# Side-chain replacements in a nanobody against a TNT 1-94 Pol polyprotein

A glutamine near the end of a target helix, approached by all three CDR loops of the starting nanobody, marks this binding site. The target is the retrovirus-related Pol polyprotein from transposon TNT 1-94 (NPAAA clade), possibly a single domain of it, and the binder is a 119-residue VHH.

Target sequence: MDNYPNISSYCQELKTLSDQLSNVGAPVSNQRLVLQLIAGLNENYDCVATFIQQRNPLPPFYEARSRLILEETRKAKQVTAIAIALLTPPSSPPTVPTMMPLPMDEI

Starting nanobody: QVQLQESGGGLVQSGGSLRLSCAASRNISDYNYMGWYRQAPGNQRELVASIRSGGRTHYVDSVKGRFTISRDIAENTVYLQMNSLNPEDTAVYYCKGSYVDDDEYVSYWGKGTQVTVSS

This is the structural model for those sequences.
């Protein structure tokens, strides 16, 4: 997964490889495909990966993919919100004495 | 079938430690997922800690920093080290293992081991 720009690209490569295996008479079951999807995830997805992997049966590949894309979107929104907070001046009116510096520990 | 057998439970005082063991008859490297779960009377069985292929671990918030899941391939055993125990940790602890067998994702449970933490 680290060699791919996003979850969608990673999932597409896995699906392509799965289709190629099917074409040569070696089809990959949904269970094996989902486990491969999870095994290639980086540590940022460990919580979602655990939720998926503790299920029995495992979800369909497209459902697992959708949950991972949703988590990717959530993380991207979180990073954007942190960046906006760091770049946004305090909204309170300034006082003539310098305000104490804000702690930069939102992360 | 694959059999999982827990041990190491018992009575311990609050603040104490226990190490649970889950011995497997199948090679533990074959498991895609192994987890420790617990069930207190009147409650549903809940995940405590898990370990996936590649050695990736996960902990529920209530045990983070106190519990450690690990495995020893040579002893074919998964461990749960439990430190700083409190009475809320009192439960039967179960080991679960899952792997793909003939394109089916199958799960096996141990019989459980009682952990009782006195105040």
């Amino acid at each position: 997964m680290d060699n791919y720009p996003n979850i969608s690209s990673y999932c597409q490569e896995l699906k392509t490889l799965s289709d190629q295996l099917s074409n040569v008479g070696a089809p990959v079951s949904n269970q094996r495909l989902v486990l491969q999807l999870i095994a290639g995830l980086n540590e940022n997805y460990d919580c979602v990966a655990t939720f998926i992997q503790q299920r029995n049966p495992l979800p369909p590949f497209y459902e697992a993919r959708s949950r991972l894309i949703l988590e990717e979107t959530r993380k991207a929104k979180q990073v954007t919100a942190i960046a906006i907070a760091l770049l946004t001046p305090p909204s309170s009116p300034p006082t003539v004495p310098t305000m104490m510096p804000l702690p930069m520990d939102e992360i | 079938q694959v059999q999982l057998q827990e041990s190491g439970g018992g009575l311990v005082q609050s603040g104490g430690s226990l190490r649970l063991s889950c011995a497997a008859s199948r090679n533990i490297s074959d498991y895609n997922y192994m987890g420790w779960y617990r069930q207190a009377p009147g409650n549903q069985r809940e995940l405590v800690a898990s370990i996936r292929s590649g050695g990736r671990t996960h902990y529920v918030d209530s045990v983070k920093g106190r519990f450690t899941i690990s495995r020893d391939i040579a002893e074919n055993t998964v461990y749960l080290q439990m430190n700083s125990l409190n009475p809320e940790d009192t439960a039967v602890y179960y080991c679960k293992g899952s792997y793909v067998d003939d394109d089916e994702y199958v799960s096996y449970w141990g019989k459980g081991t009682q952990v009782t933490v006195s105040s």

Numbering is sequential along each chain and follows no antibody scheme. The glutamine is target Gln53, which shares a helical stretch with Asp46, Thr50 and Gln54. A preceding helix carries Arg32 and Leu35, and the following loop carries Asn56 and Leu58. All structures are predicted, and every effect comes from comparing computed interfaces, not from measurement.

## V100L

The V100L mutant's affinity for the target is estimated to be higher than that of the starting design. Valine and leucine at this CDR3 position both rest against target Arg32 and Leu35. The partners are unchanged, so the longer leucine may simply fill the space better. V100L is carried forward into the running best.

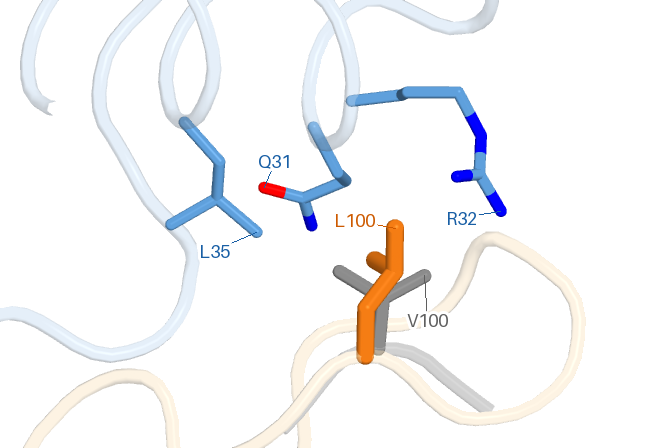
V100L, with the old side chain in gray, the new one in orange, and target Gln31, Arg32 and Leu35 in blue. Each close-up shows one of several predicted models, with close polar atoms joined by dashes; the text counts only contacts that most of the models share.

## Y33R

Against the target, the Y33R mutant is predicted to perform far worse than the running best. Tyr33 in CDR1 lies against target Gln53 and Gln54, whereas arginine keeps only Gln53. Hydrogen bonds from binder Asn32 and Tyr37 to these glutamines also disappear, suggesting that the ring helps seat its neighbors.

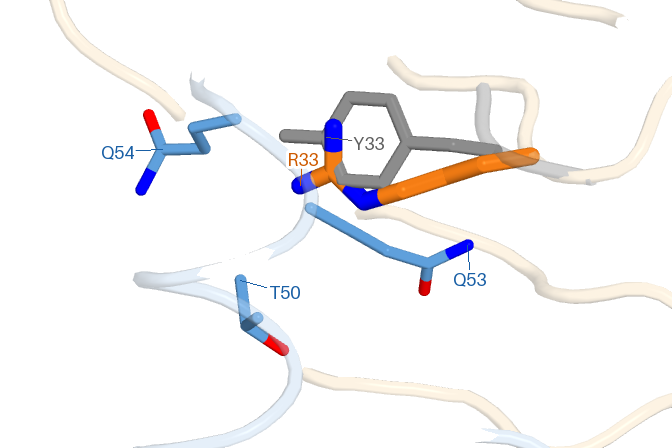
Y33R beside target Thr50, Gln53 and Gln54.

## R52I

With R52I, the binder is expected to hold the target less firmly. Arg52 in CDR2 forms a salt bridge with target Asp46 and contacts Ile38, Ala49 and Gln53. The short, uncharged isoleucine only grazes Gln53, and binder Asn32 loses its backbone hydrogen bond to that residue.

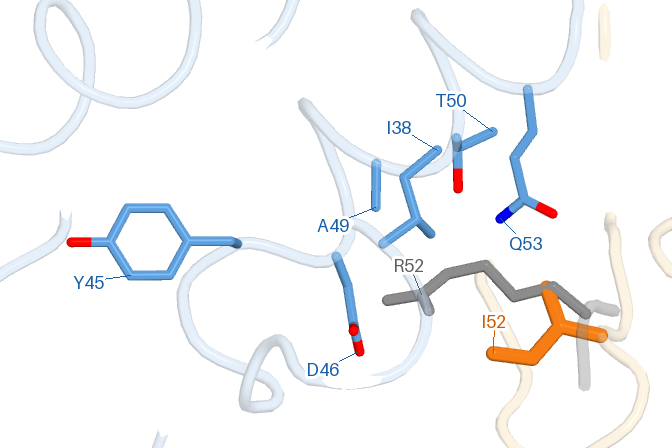
R52I among target Ile38, Asp46, Ala49 and Gln53.

## S50V

The S50V mutant's estimated affinity is close to that of the running best. Valine turns a marginal CDR2 contact with target Thr50 into steady packing, while binder Arg52 loses contact with target Ala49. The added nonpolar contact brings no evident benefit, and serine stays.

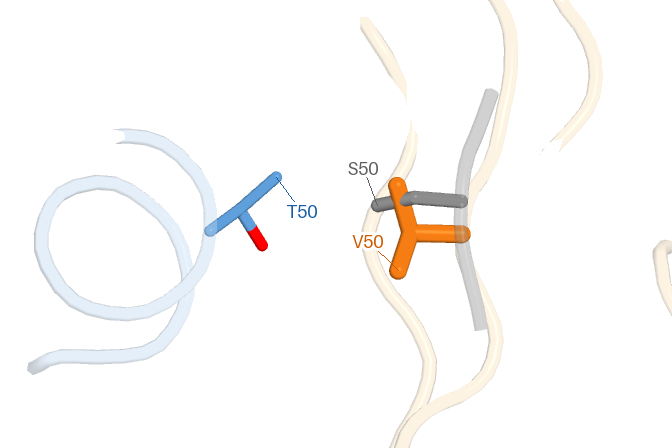
S50V next to target Thr50.

## Y31F

The Y31F mutant is predicted to perform on par with the running best. Neither ring at this CDR1 position makes lasting contact with the target, which probably explains why the hydroxyl is dispensable. The replacement is not kept.

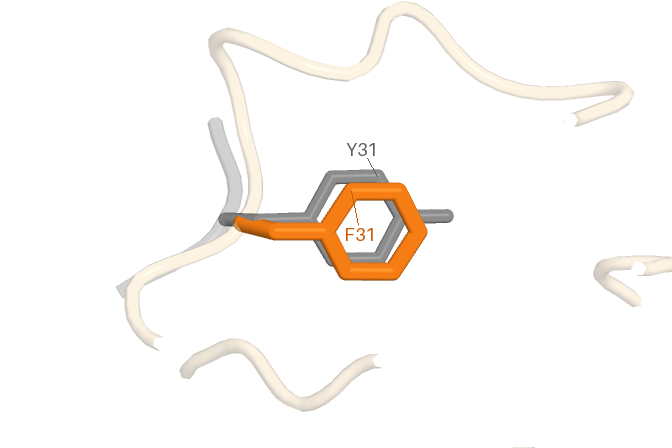
Y31F, with no target residue near enough to be drawn.

## R52K

With R52K, the modelled binder holds the target less firmly. Lysine preserves the salt bridge to target Asp46 and the contact with Gln53, but loses Ile38 and Ala49. Taken with R52I, this suggests that positive charge is not enough and that arginine's reach and flat guanidinium group matter.

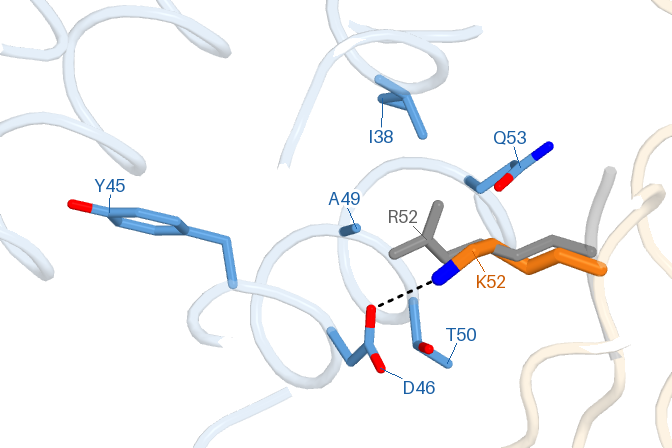
R52K among target Ile38, Asp46, Ala49 and Gln53.

## R56H

The R56H mutant's affinity is estimated to be near that of the running best. Binder Arg56, in CDR2, forms a salt bridge with target Asp46, hydrogen-bonds to the Asn42 backbone and touches Glu43. Histidine lies against Glu43 and Asp46 and hydrogen-bonds to the latter. This salt bridge appears optional, although arginine is retained.

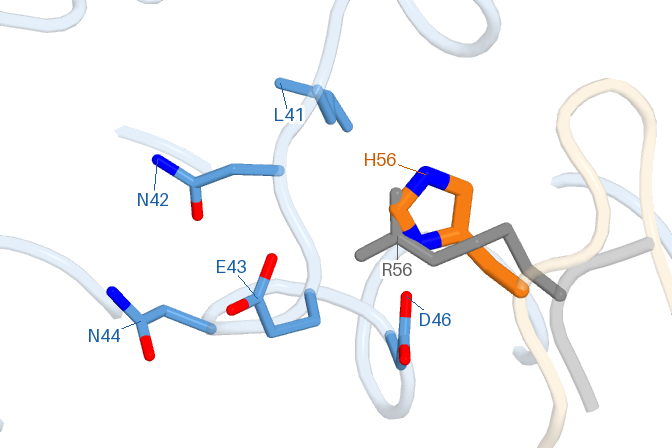
R56H near target Asn42, Glu43 and Asp46.

## Y105F

Against the target, the Y105F mutant is computed to perform worse than the running best. Tyr105 in CDR3 contacts target Leu35, Asn56 and Leu58 and hydrogen-bonds to the Gln53 backbone. Phenylalanine keeps only the leucines, and binder Ser107 loses its bond to target Asn56. The hydroxyl probably anchors the ring and steadies the loop.

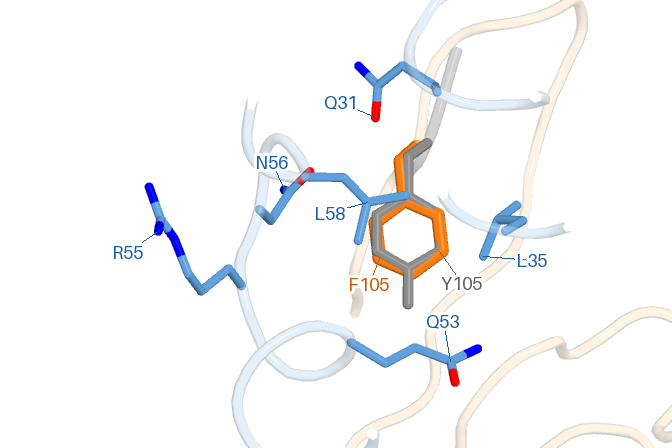
Y105F among target Leu35, Gln53, Asn56 and Leu58.

## R56Q

With R56Q, the binder is predicted to hold the target about as firmly as the running best does. Glutamine gives up arginine's interactions and merely brushes target Asp46, which implies that they contribute little overall. The running best is unchanged.

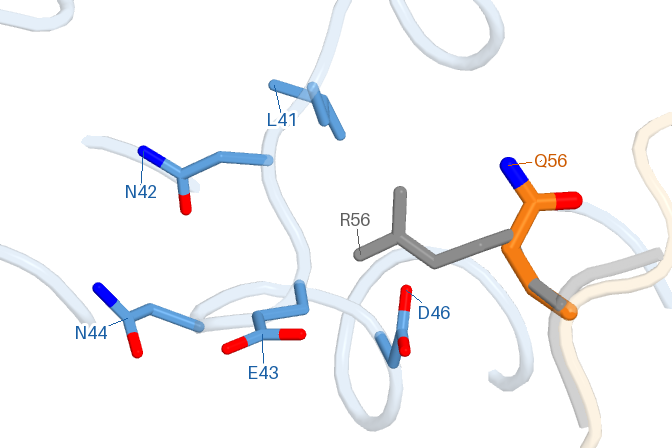
R56Q beside target Asn42, Glu43 and Asp46.

## R56N

The R56N mutant's computed affinity is similar to that of the running best. Asparagine hydrogen-bonds to target Asp46 in place of the salt bridge and no longer reaches Asn42 or Glu43. A short, neutral side chain seems sufficient, but it is not adopted.

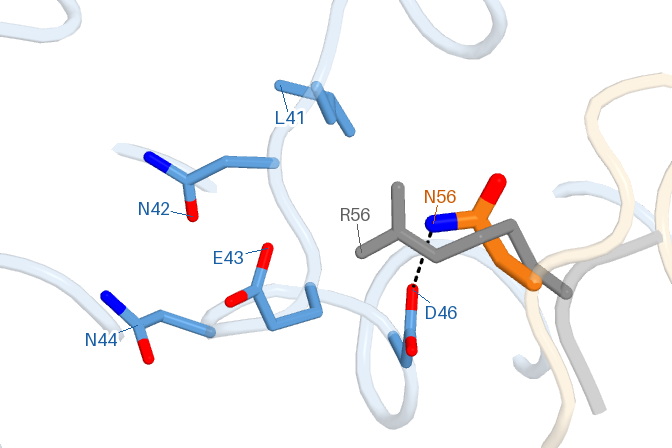
R56N alongside target Asn42, Glu43 and Asp46.

## S107I

The S107I mutant is predicted to perform far worse than the running best. Ser107 in CDR3 touches target Asn56 and hydrogen-bonds to it. Isoleucine keeps the contact without the bond, and binder Tyr105 loses its own contact with that asparagine. A bulky, branched side chain probably crowds this polar spot.

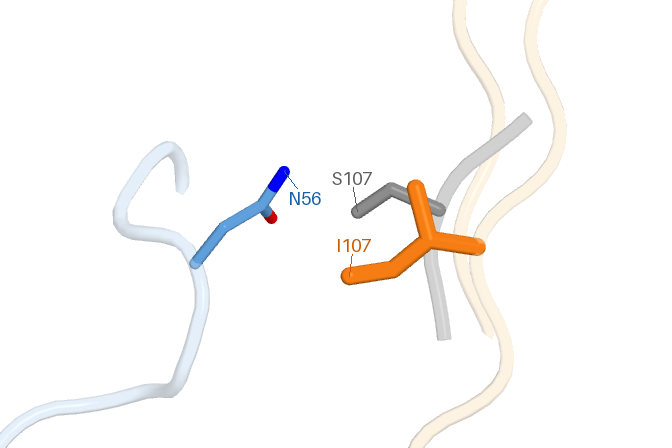
S107I next to target Asn56.

## Y33D

With Y33D, the binder is expected to grip the target less firmly. Aspartate scarcely reaches target Gln53 and leaves Gln54, while binder Tyr105 loses contact with target Asn56. As with Y33R, the bond from binder Tyr37 to target Gln54 is lost, so neither charge appears to substitute for the ring's broad surface.

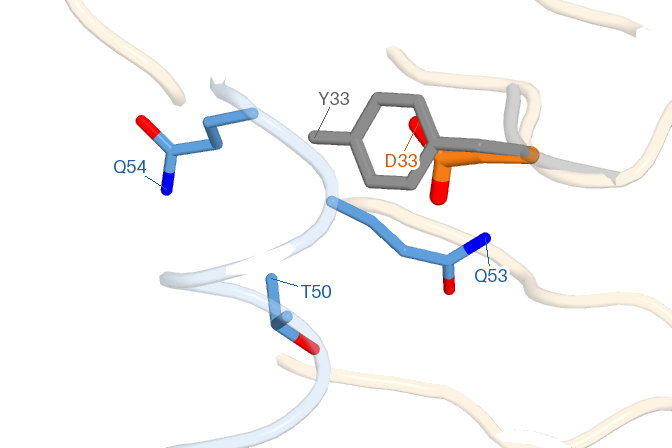
Y33D beside target Thr50, Gln53 and Gln54.

## N32S

The N32S mutant's affinity is estimated to be close to that of the running best. Serine at this CDR1 position keeps the backbone hydrogen bond to target Gln53 and trades packing against Leu35 for further hydrogen bonding to Gln53. The changes may offset each other, and asparagine stays.

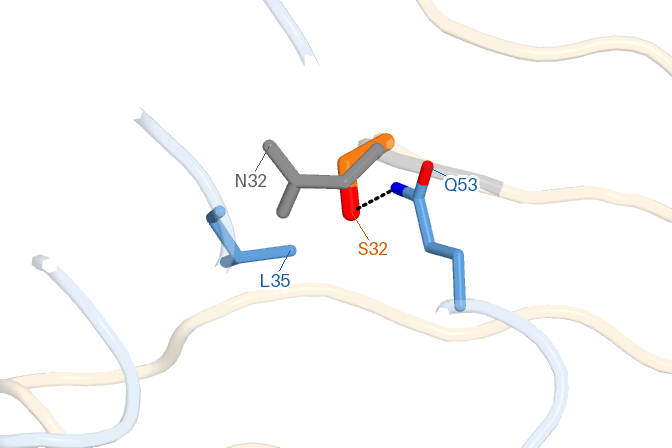
N32S near target Leu35 and Gln53.

## R56G

Against the target, the R56G mutant is modelled to perform on par with the running best. Glycine has only a faint contact with target Asp46, while binder Ser50 gains a hydrogen bond to target Thr50. Even removing the side chain appears tolerable, though the replacement is not carried forward.

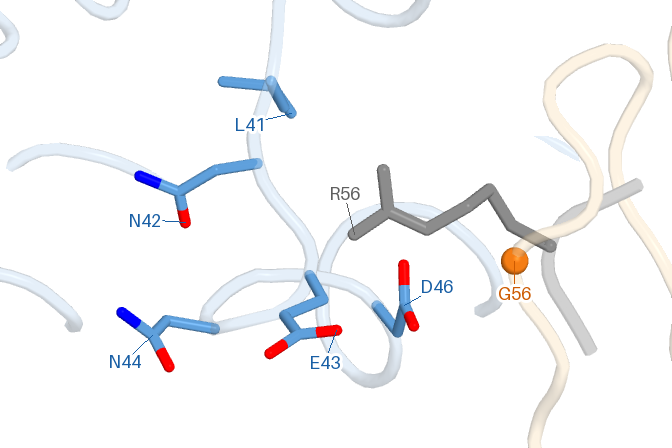
R56G near target Asn42, Glu43 and Asp46.

## S107G

With S107G, the binder is predicted to hold the target more firmly. Glycine loses serine's hydrogen bond and hardly meets target Asn56. However, binder Lys96 and Ser98 now hydrogen-bond to that asparagine, and binder Tyr105 gains packing against target Gln53. Removing the side chain plausibly lets CDR3 settle closer, consistent with the penalty for isoleucine. S107G joins V100L in the running best.

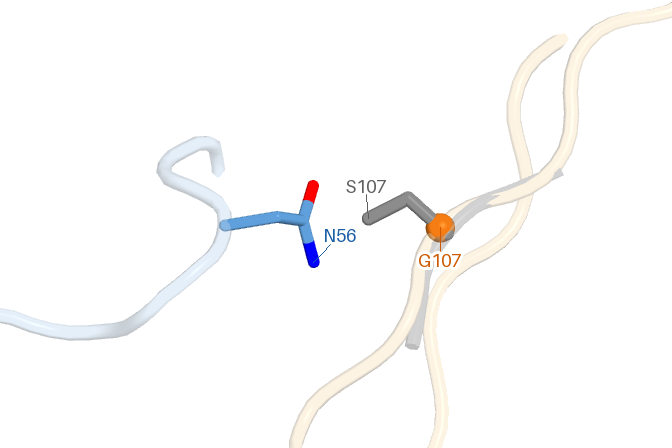
S107G next to target Asn56.

## Y105H

The Y105H mutant's affinity is estimated to be far lower than that of the running best. Binder Tyr105 by now contacts target Gln31, Leu35, Gln53, Arg55, Asn56 and Leu58, with hydrogen bonds to Gln53 and Asn56. The mutant cannot be placed reliably on the target, so no new contacts explain the result. The smaller, more polar ring may be unable to span this surface.

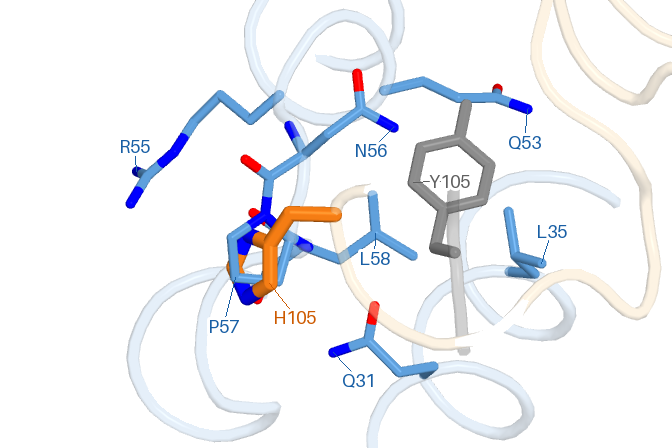
Y105H laid onto the earlier design's pose, with target Gln31, Leu35, Gln53, Arg55, Asn56 and Leu58.

## The resulting design

The best design overall carries V100L and S107G. It is predicted to bind far better than the starting nanobody, with moderate confidence in the modelled interface.

Final nanobody: QVQLQESGGGLVQSGGSLRLSCAASRNISDYNYMGWYRQAPGNQRELVASIRSGGRTHYVDSVKGRFTISRDIAENTVYLQMNSLNPEDTAVYYCKGSYLDDDEYVGYWGKGTQVTVSS

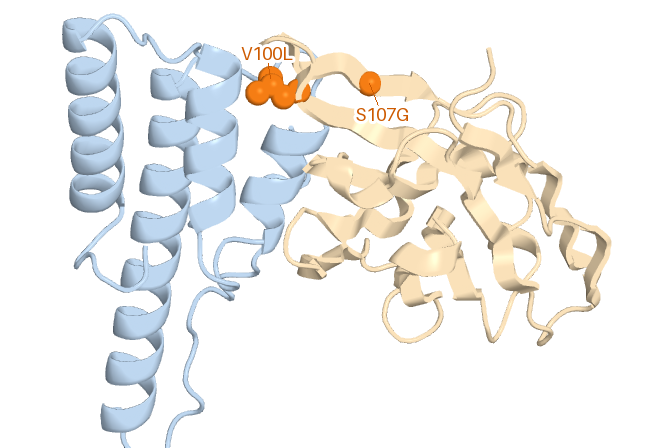
The whole final complex, with the target in pale blue, the binder in pale orange and the side chains that differ from the start as orange spheres.

## What the target wants from a binder

The predictions favor an interface built on binder Tyr33, Arg52 and Tyr105, all gathered around target Gln53. Position 33 suits a ring that covers target Gln53 and Gln54. Position 52 suits arginine, which combines packing with a salt bridge to target Asp46. Position 105 suits tyrosine, whose ring meets target Leu35 and Leu58 while its hydroxyl reaches the Gln53 backbone.

Elsewhere in CDR3, they favor leucine at 100, against target Arg32 and Leu35, and glycine at 107, which appears to give binder Lys96 and Ser98 access to target Asn56. Binder Tyr37, His58 and Asp103 also contact the target, but their importance is untested. Binder positions 31, 32, 50 and 56 tolerate the replacements tried without gain, and position 56 shows that a well-connected residue can still be dispensable.

The predictions argue against arginine or aspartate at binder position 33, isoleucine or lysine at 52, phenylalanine or histidine at 105, and a bulky side chain such as isoleucine at 107.